# Exploring a minibinder against a STAS/SEC14 domain protein

The target is a STAS/SEC14 domain-containing protein from Asticcacaulis sp. AC460.

Target sequence: MSLVSVTVDETRRLITVRLIGNEPGQVYVDQALANYDRIDQPWRYNRLIDLRQYRGFMALSEIEQVGRYWAKRMVGRIERPRIALLTRDPLAHARIRSVGAMFTDIHFRAFKSRREAMDWLAEMEAAV

Starting binder: VNAKPLLRLFEEAARLAKAALDSGRISREEYEQVMEWYRQLFRRAGIDGEDEVDEYLESVRNRP

A model of the two together, with the target as the first chain:
């Protein structure tokens, strides 16, 4: 039974990760990281983390596991992907802002609207 | 890590969590999860005066 759905849109250079349900956070971490491992050069893609059907509570230690995974994958990379988190829960927004305040080199933002998230993820970097 | 931005973000989250508790949208247990999550966040951020942080967190929990 899949609690994490991962799709890759090559046209948009976008990984979409959807979390569903209220299982322990470690289950979602394990499944997400396994999916990222199957993607070739995943640091080249922006990410949309769709939490709208997620009713669980992600512990700080679990967030840190994901952070360590990407820190390792980003070693030596010049890419700075954007990560949009999609949820209508105001408490989740507050916590996401708090995590973002700790990690200032990461483009990490919460959105209530999928359209706004997609617009932000599609913003073109003018410099190359 | 600068503690002032994190403390202000916590105050906002605590207010939102209290409102959610009072309206029945979250349980007392869920409210306490949020408070403990922020305690752990402050510890990991290495904010000086951990006793002051603990006292501040406790004072927020005791607000009417």
């Amino acid at each position: 039974m899949s609690l994490v759905s991962v799709t890759v849109d090559e046209t948009r250079r976008l990984i979409t990760v959807r979390l569903i349900g209220n299982e322990p956070g470690q289950v979602y971490v394990d499944q997400a990281l396994a999916n990222y491992d199957r993607i070739d050069q995943p640091w080249r893609y922006n990410r949309l983390i769709d939490l709208r059907q997620y009713r669980g509570f992600m512990a700080l230690s679990e967030i840190e596991q994901v952070g360590r995974y990407w820190a390792k994958r980003m070693v030596g990379r010049i890419e700075r992907p954007r990560i949009a988190l999609l949820t209508r829960d105001p408490l989740a927004h507050a916590r996401i802002r708090s995590v973002g305040a700790m990690f200032t080199d990461i483009h990490f933002r919460a959105f209530k609207s999928r359209r706004e998230a997609m617009d932000w993820l599609a913003e073109m970097e003018a410099a190359v | 890590v600068n503690a002032k931005p994190l403390l202000r973000l916590f105050e906002e989250a605590a207010r939102l969590a209290k409102a959610a508790l009072d309206s029945g949208r979250i349980s007392r247990e869920e409210y306490e999860q949020v408070m403990e999550w922020y305690r752990q966040l402050f510890r990991r951020a290495g904010i000086d005066g951990e006793d002051e942080v603990d006292e501040y967190l406790e004072s927020v929990r005791n607000r009417p």

None of these binders has been made or tested, so every structure and outcome is a computed prediction.

## L9R, L16Y and A17V

Is binding lower or higher after these changes?

Result: Lower, by prediction. Tyr16 and Val17 keep their predecessors' contacts, but Arg9, on the binder's first helix, puts a positive charge beside the target's Arg97. Repulsion may contribute, so the starting binder remains the working design.

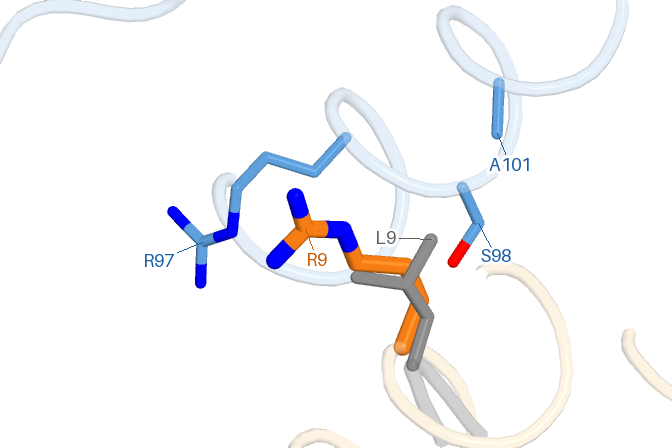
L9R beside Arg97, Ser98 and Ala101, with the old side chain gray, the new one orange and target residues blue. Here and below, any dashes link polar atoms that lie close in one sampled model; the text goes by what most predictions agree on, which may be fewer bonds.

## L9V, A13V and L16A

Does this set improve complementarity?

Result: No, predicted binding worsens. Val13 gains contact with the target's Ala94 and Arg95, but the shorter Val9 and Ala16 no longer reach its Arg97 and Pro90, respectively. The binder's Trp37 also loses its hydrogen bond to the target's Met58 backbone.

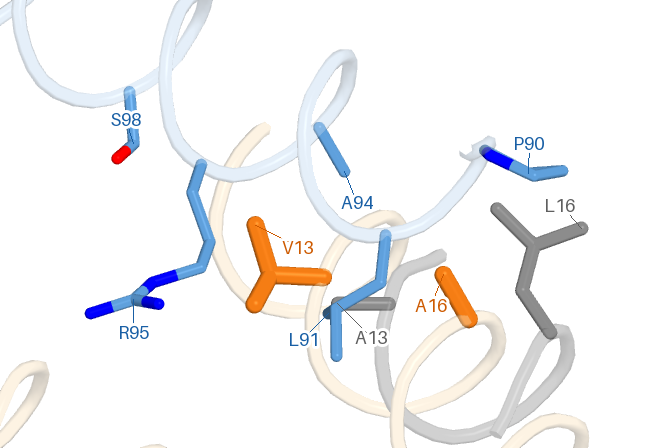
L16A and A13V with target Pro90, Leu91, Ala94 and Arg95.

## Q33L and Y38F

What's the likely effect of this pair?

Result: Likely a loss in binding. On the second helix, Leu33 meets the target's Phe57 as glutamine did. Phe38 keeps its packing but lacks the hydroxyl that hydrogen-bonds to the target's Ser98 and Ala94 backbone, the likelier cost.

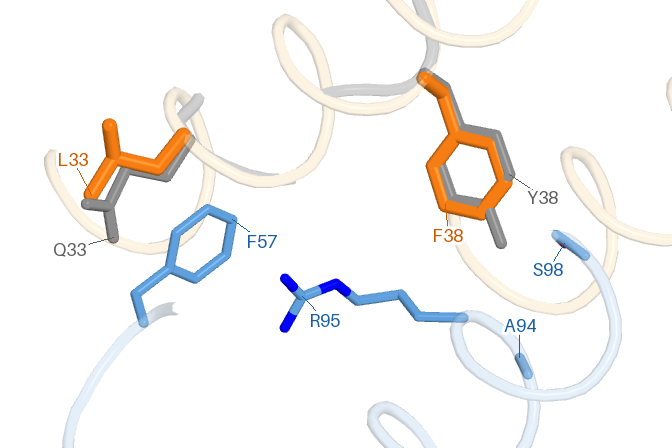
Y38F and Q33L with target Phe57, Ala94, Arg95 and Ser98.

## V34E and L41F

Would you expect these changes to destabilise the complex?

Result: Yes, it is likely much less stable. Glu34 forms a salt bridge with the target's Arg95, while Phe41 keeps its Met102 contact but leaves Leu60. The whole binder shifts, pulling its Gln33 and Trp37 off the target's Phe57. Neither change can be blamed alone.

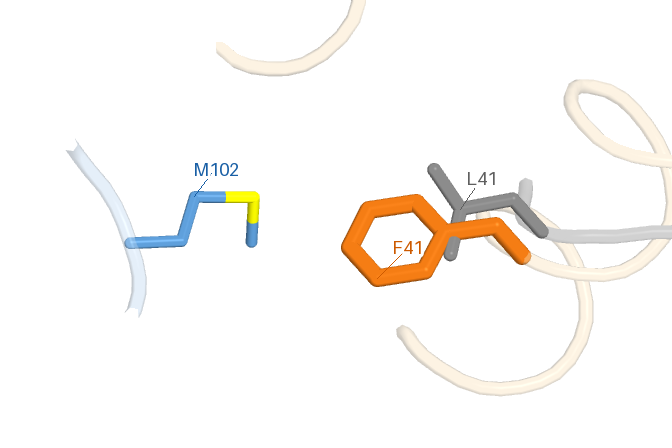
L41F by target Met102, with the old binder laid onto the new pose.

## A17R and L41I

What would you expect if this pair were tested?

Result: Expect much weaker binding. The model finds no convincing placement for the binder, so explanations are tentative. Ala17 sat against the target's Leu91, an awkward spot for a long, charged arginine, and isoleucine may fit its Leu60 and Met102 differently from leucine.

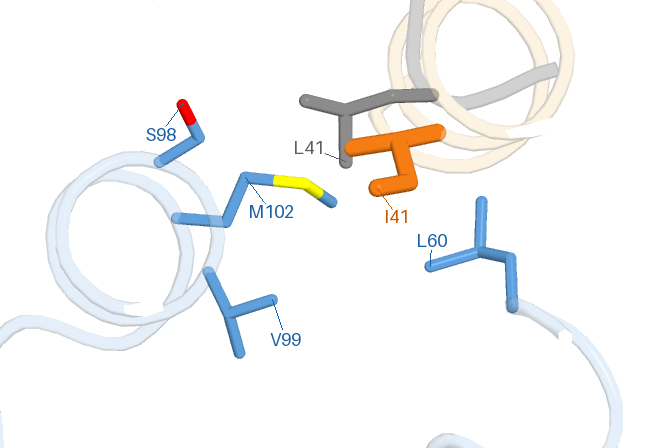
L41I laid onto the earlier pose, near target Leu60 and Met102.

## E12W, Q33E and A45M

Do these changes lower or raise binding?

Result: Neither; predicted binding is essentially the same. Trp12 trades a salt bridge with the target's Arg97 for packing against its His93, Ala94 and Arg97. Glu33 stays on the target's Phe57, and Met45 extends to its Ala101. Gains and losses may cancel, and the working design stands.

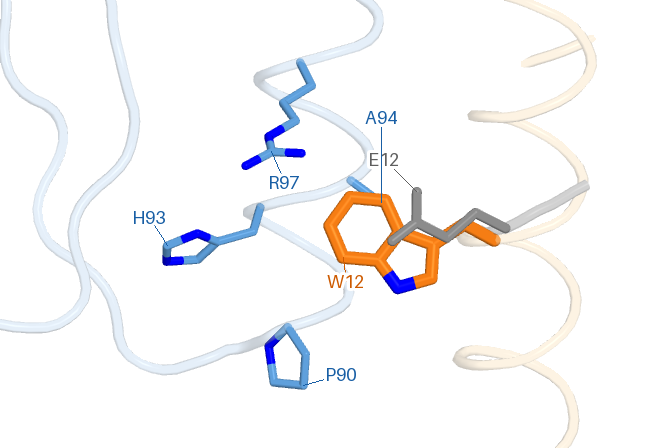
E12W with target His93, Ala94 and Arg97.

## E12R, A17K and Y38W

Does this trio improve the fit?

Result: No, predicted binding worsens sharply. Arg12 turns attraction to the target's Arg97 into a meeting of like charges, and Lys17 brings charge to its nonpolar Leu91. Trp38 still packs, but without tyrosine's hydrogen bonds. All could contribute.

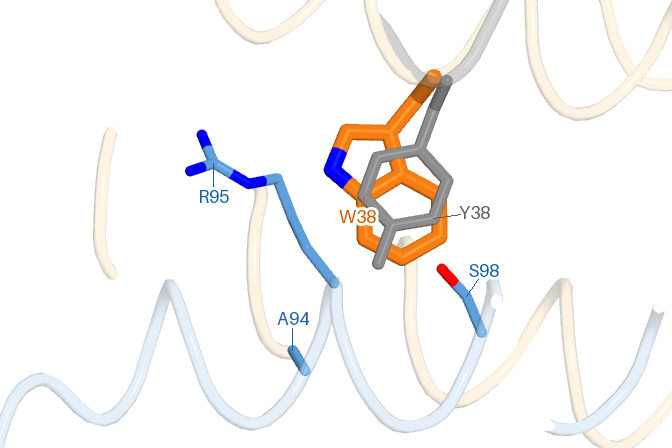
Y38W with target Ala94, Arg95 and Ser98.

## A20M and P64Q

What are these changes likely to do?

Result: Likely a gain in binding. Ala20 made no lasting contact, whereas Met20 reaches the target's hydrophobic Pro90 and Leu91. The binder's Ile26 joins it on Leu91, although Glu12 loses its salt bridge. Position 64 stays clear of the target, so methionine is the likelier cause. This becomes the working design.

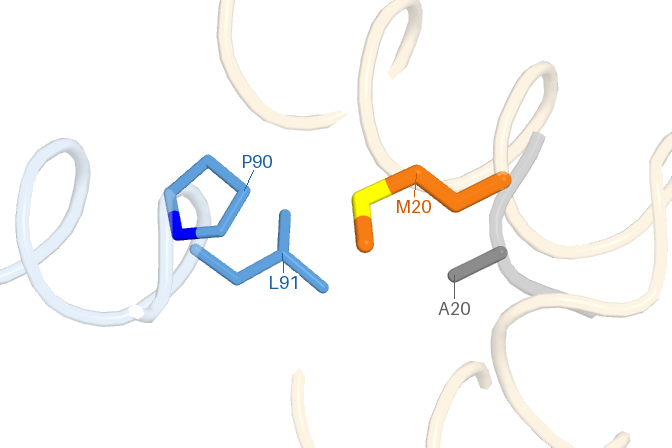
A20M with target Pro90 and Leu91.

## A19S, Q40A and L41F

Would this set destabilise the complex?

Result: No, it is likely stabilised. Phe41 exchanges the target's Leu60 for Ser98 while keeping Met102, and the binder's Arg44 gains the target's Phe103. Ala40 retains glutamine's contact with Leu60, and Ser19 stays off the interface.

All three changes enter the working design. Phe41 also appeared in a large loss, which suggests that V34E or the different background was responsible there.

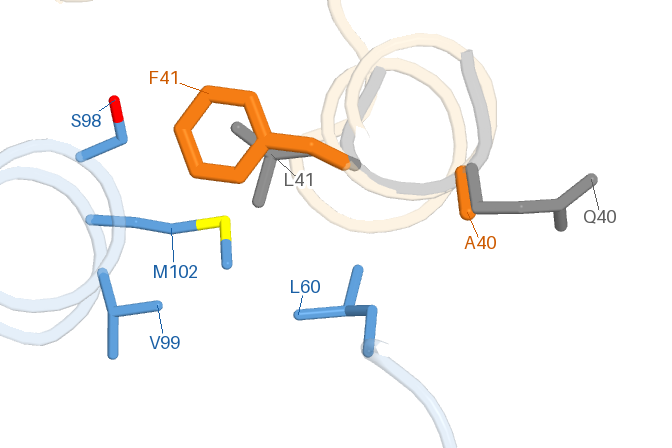
L41F and Q40A with target Leu60, Ser98 and Met102.

## A13G and K18E

What would you expect from testing these two?

Result: Expect weaker binding. Position 13 only grazes the target and position 18 makes no lasting contact, yet the binder's Tyr38 loses its hydrogen bonds. Glycine may loosen the first helix and disturb its neighbours.

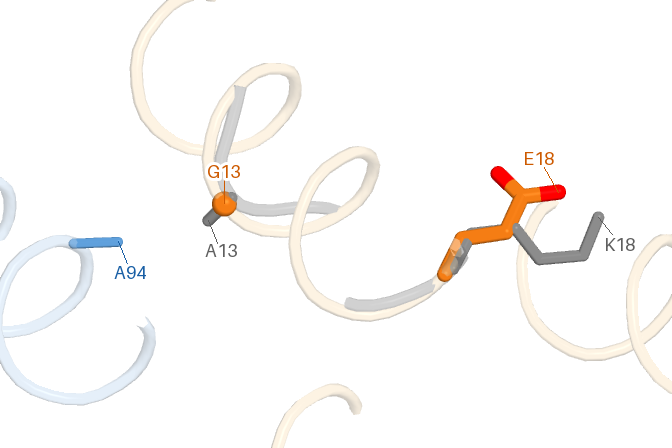
A13G and K18E, shown with target Ala94.

## L6Q and A13Y

Is binding lower or higher with this pair?

Result: Much lower, by prediction. Gln6 leaves the target's Ala101 to hydrogen-bond with its Ser98, and Tyr13 adds packing and a hydrogen bond to its Arg95. However, the binder's Met20, Ile26 and Ala40 all lose contacts. The large ring may wedge the surfaces apart.

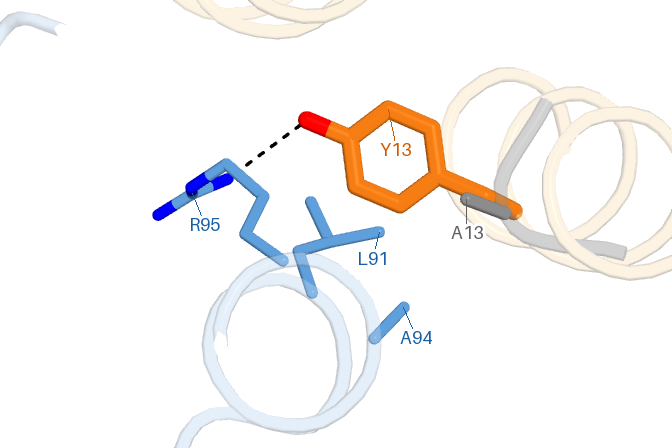
A13Y with target Leu91, Ala94 and Arg95.

## P5K, E29A and E50D

Do these changes improve complementarity?

Result: No, predicted binding worsens. Lys5 newly touches the target's Ala101, while positions 29 and 50 remain off the interface. The binder's Leu9 and Ala45 lose the target's Arg97 and Met102, respectively, for reasons the contacts don't reveal.

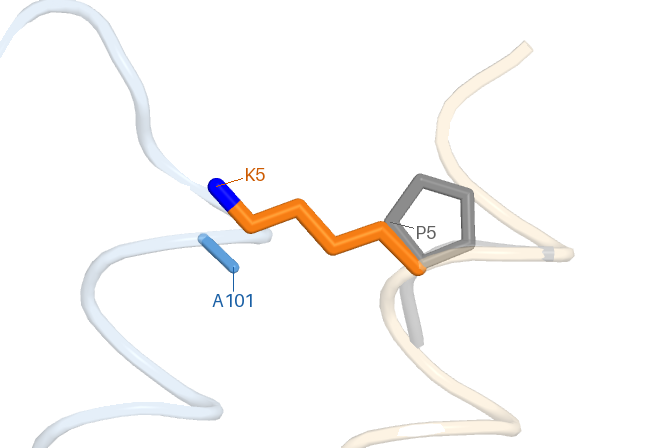
P5K with target Ala101.

## L16Y and Q33W

What's the likely effect here?

Result: Likely a large loss in binding. Leu16 rested on the target's Pro90 and Leu91, but Tyr16 only brushes Leu91. Trp33 finds no partner beyond the target's Phe57. The binder's Glu12 regains its salt bridge, evidently without compensating.

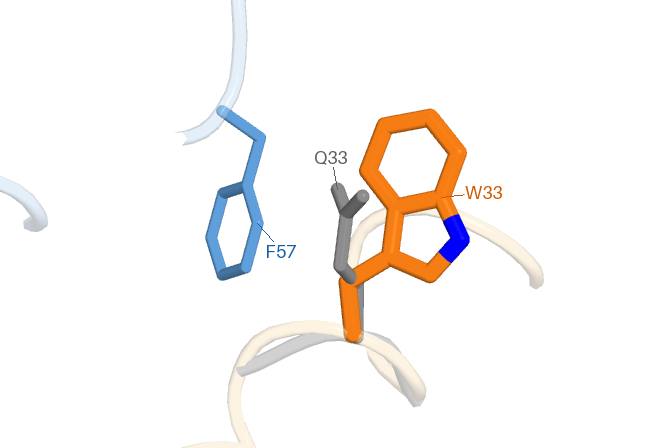
Q33W with target Phe57.

## M20R and A40G

Would you expect this pair to destabilise the complex?

Result: Yes, probably severely. Arg20 gains a salt bridge with the target's Asp89 but gives up Pro90, and the binder's Ala17 and Ile26 lose Leu91. Gly40 hardly reaches the target's Leu60. Hydrophobic packing seems to matter more here than the new charge pair.

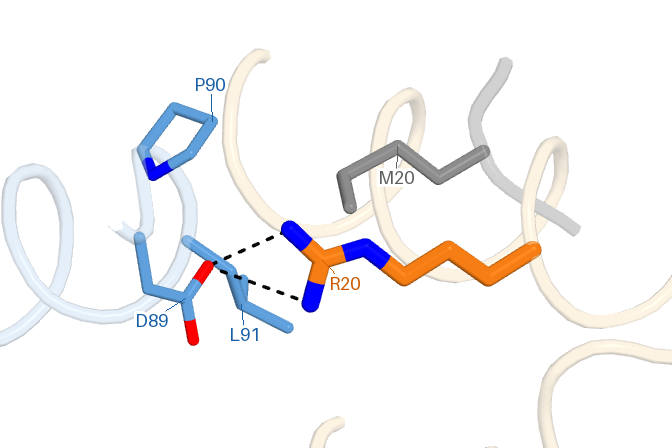
M20R with target Asp89, Pro90 and Leu91.

## N2D, K4A and V34I

What would you expect if these were tested?

Result: Expect roughly unchanged binding. Positions 2 and 4 make no lasting contact before or after. Ile34 packs against the target's Leu91, which valine only skimmed, but brings no clear benefit. The working design is kept.

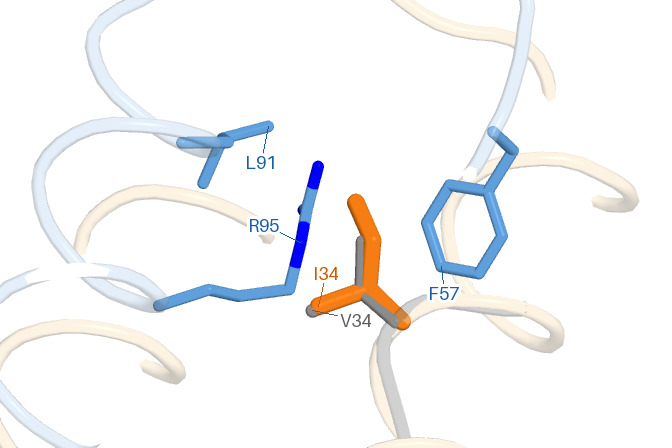
V34I with target Phe57, Leu91 and Arg95.

## L6I, A13R and R44Q

Do these changes lower or raise binding?

Result: They are predicted to lower it greatly, leaving no reliable bound arrangement. Judging from the earlier structure, Gln44 would forfeit the salt bridge to the target's Glu64, and Arg13 would crowd in near its Arg95 and Arg97. Ile6 would reshape the contact with its Ala101.

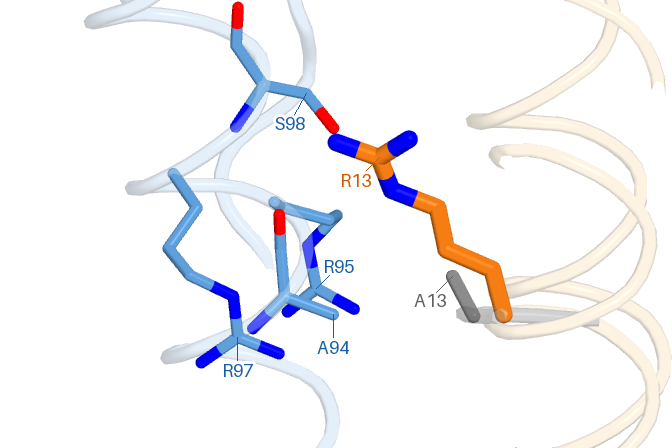
A13R laid onto the earlier pose, near target Ala94, Arg95 and Arg97.

## What this target wants

The best design carries A19S, A20M, Q40A, L41F and P64Q. It is predicted to bind far better than the start, with a confidently modelled interface.

Final binder: VNAKPLLRLFEEAARLAKSMLDSGRISREEYEQVMEWYRAFFRRAGIDGEDEVDEYLESVRNRQ

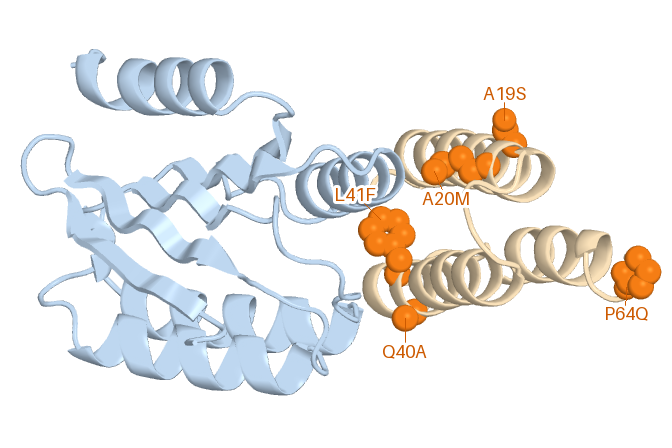
The final complex, with the target pale blue, the binder pale orange and changed side chains as orange spheres.

The predictions favor nonpolar cover for the target's Pro90 and Leu91, supplied by binder Leu16, Ala17, Met20 and Ile26. Further along the first helix, Leu6 and Leu9 meet the target's Ala101 and Arg97.

On the second helix, they favor keeping Tyr38, whose hydroxyl bonds to the target's Ser98 and Ala94 backbone. Binder Trp37, never varied, lies among the target's Phe57, Leu60, Ile63, Arg95 and Val99, with Gln33 also on Phe57. Hydrophobic Ala40, Phe41 and Ala45 cover the target's Leu60 and Met102, and positively charged Arg44 pairs with its Glu64.

The predictions disfavor positive charge at binder positions 9 and 12, beside the target's Arg97, and at 17 and 20, against its Leu91. Every design replacing Ala13 or Leu16 fares worse, and glycine at 13 or 40 appears only in losses. Because changes came in groups, these assignments are inferences, but a new salt bridge or hydrogen bond repeatedly fails to pay when existing packing is lost.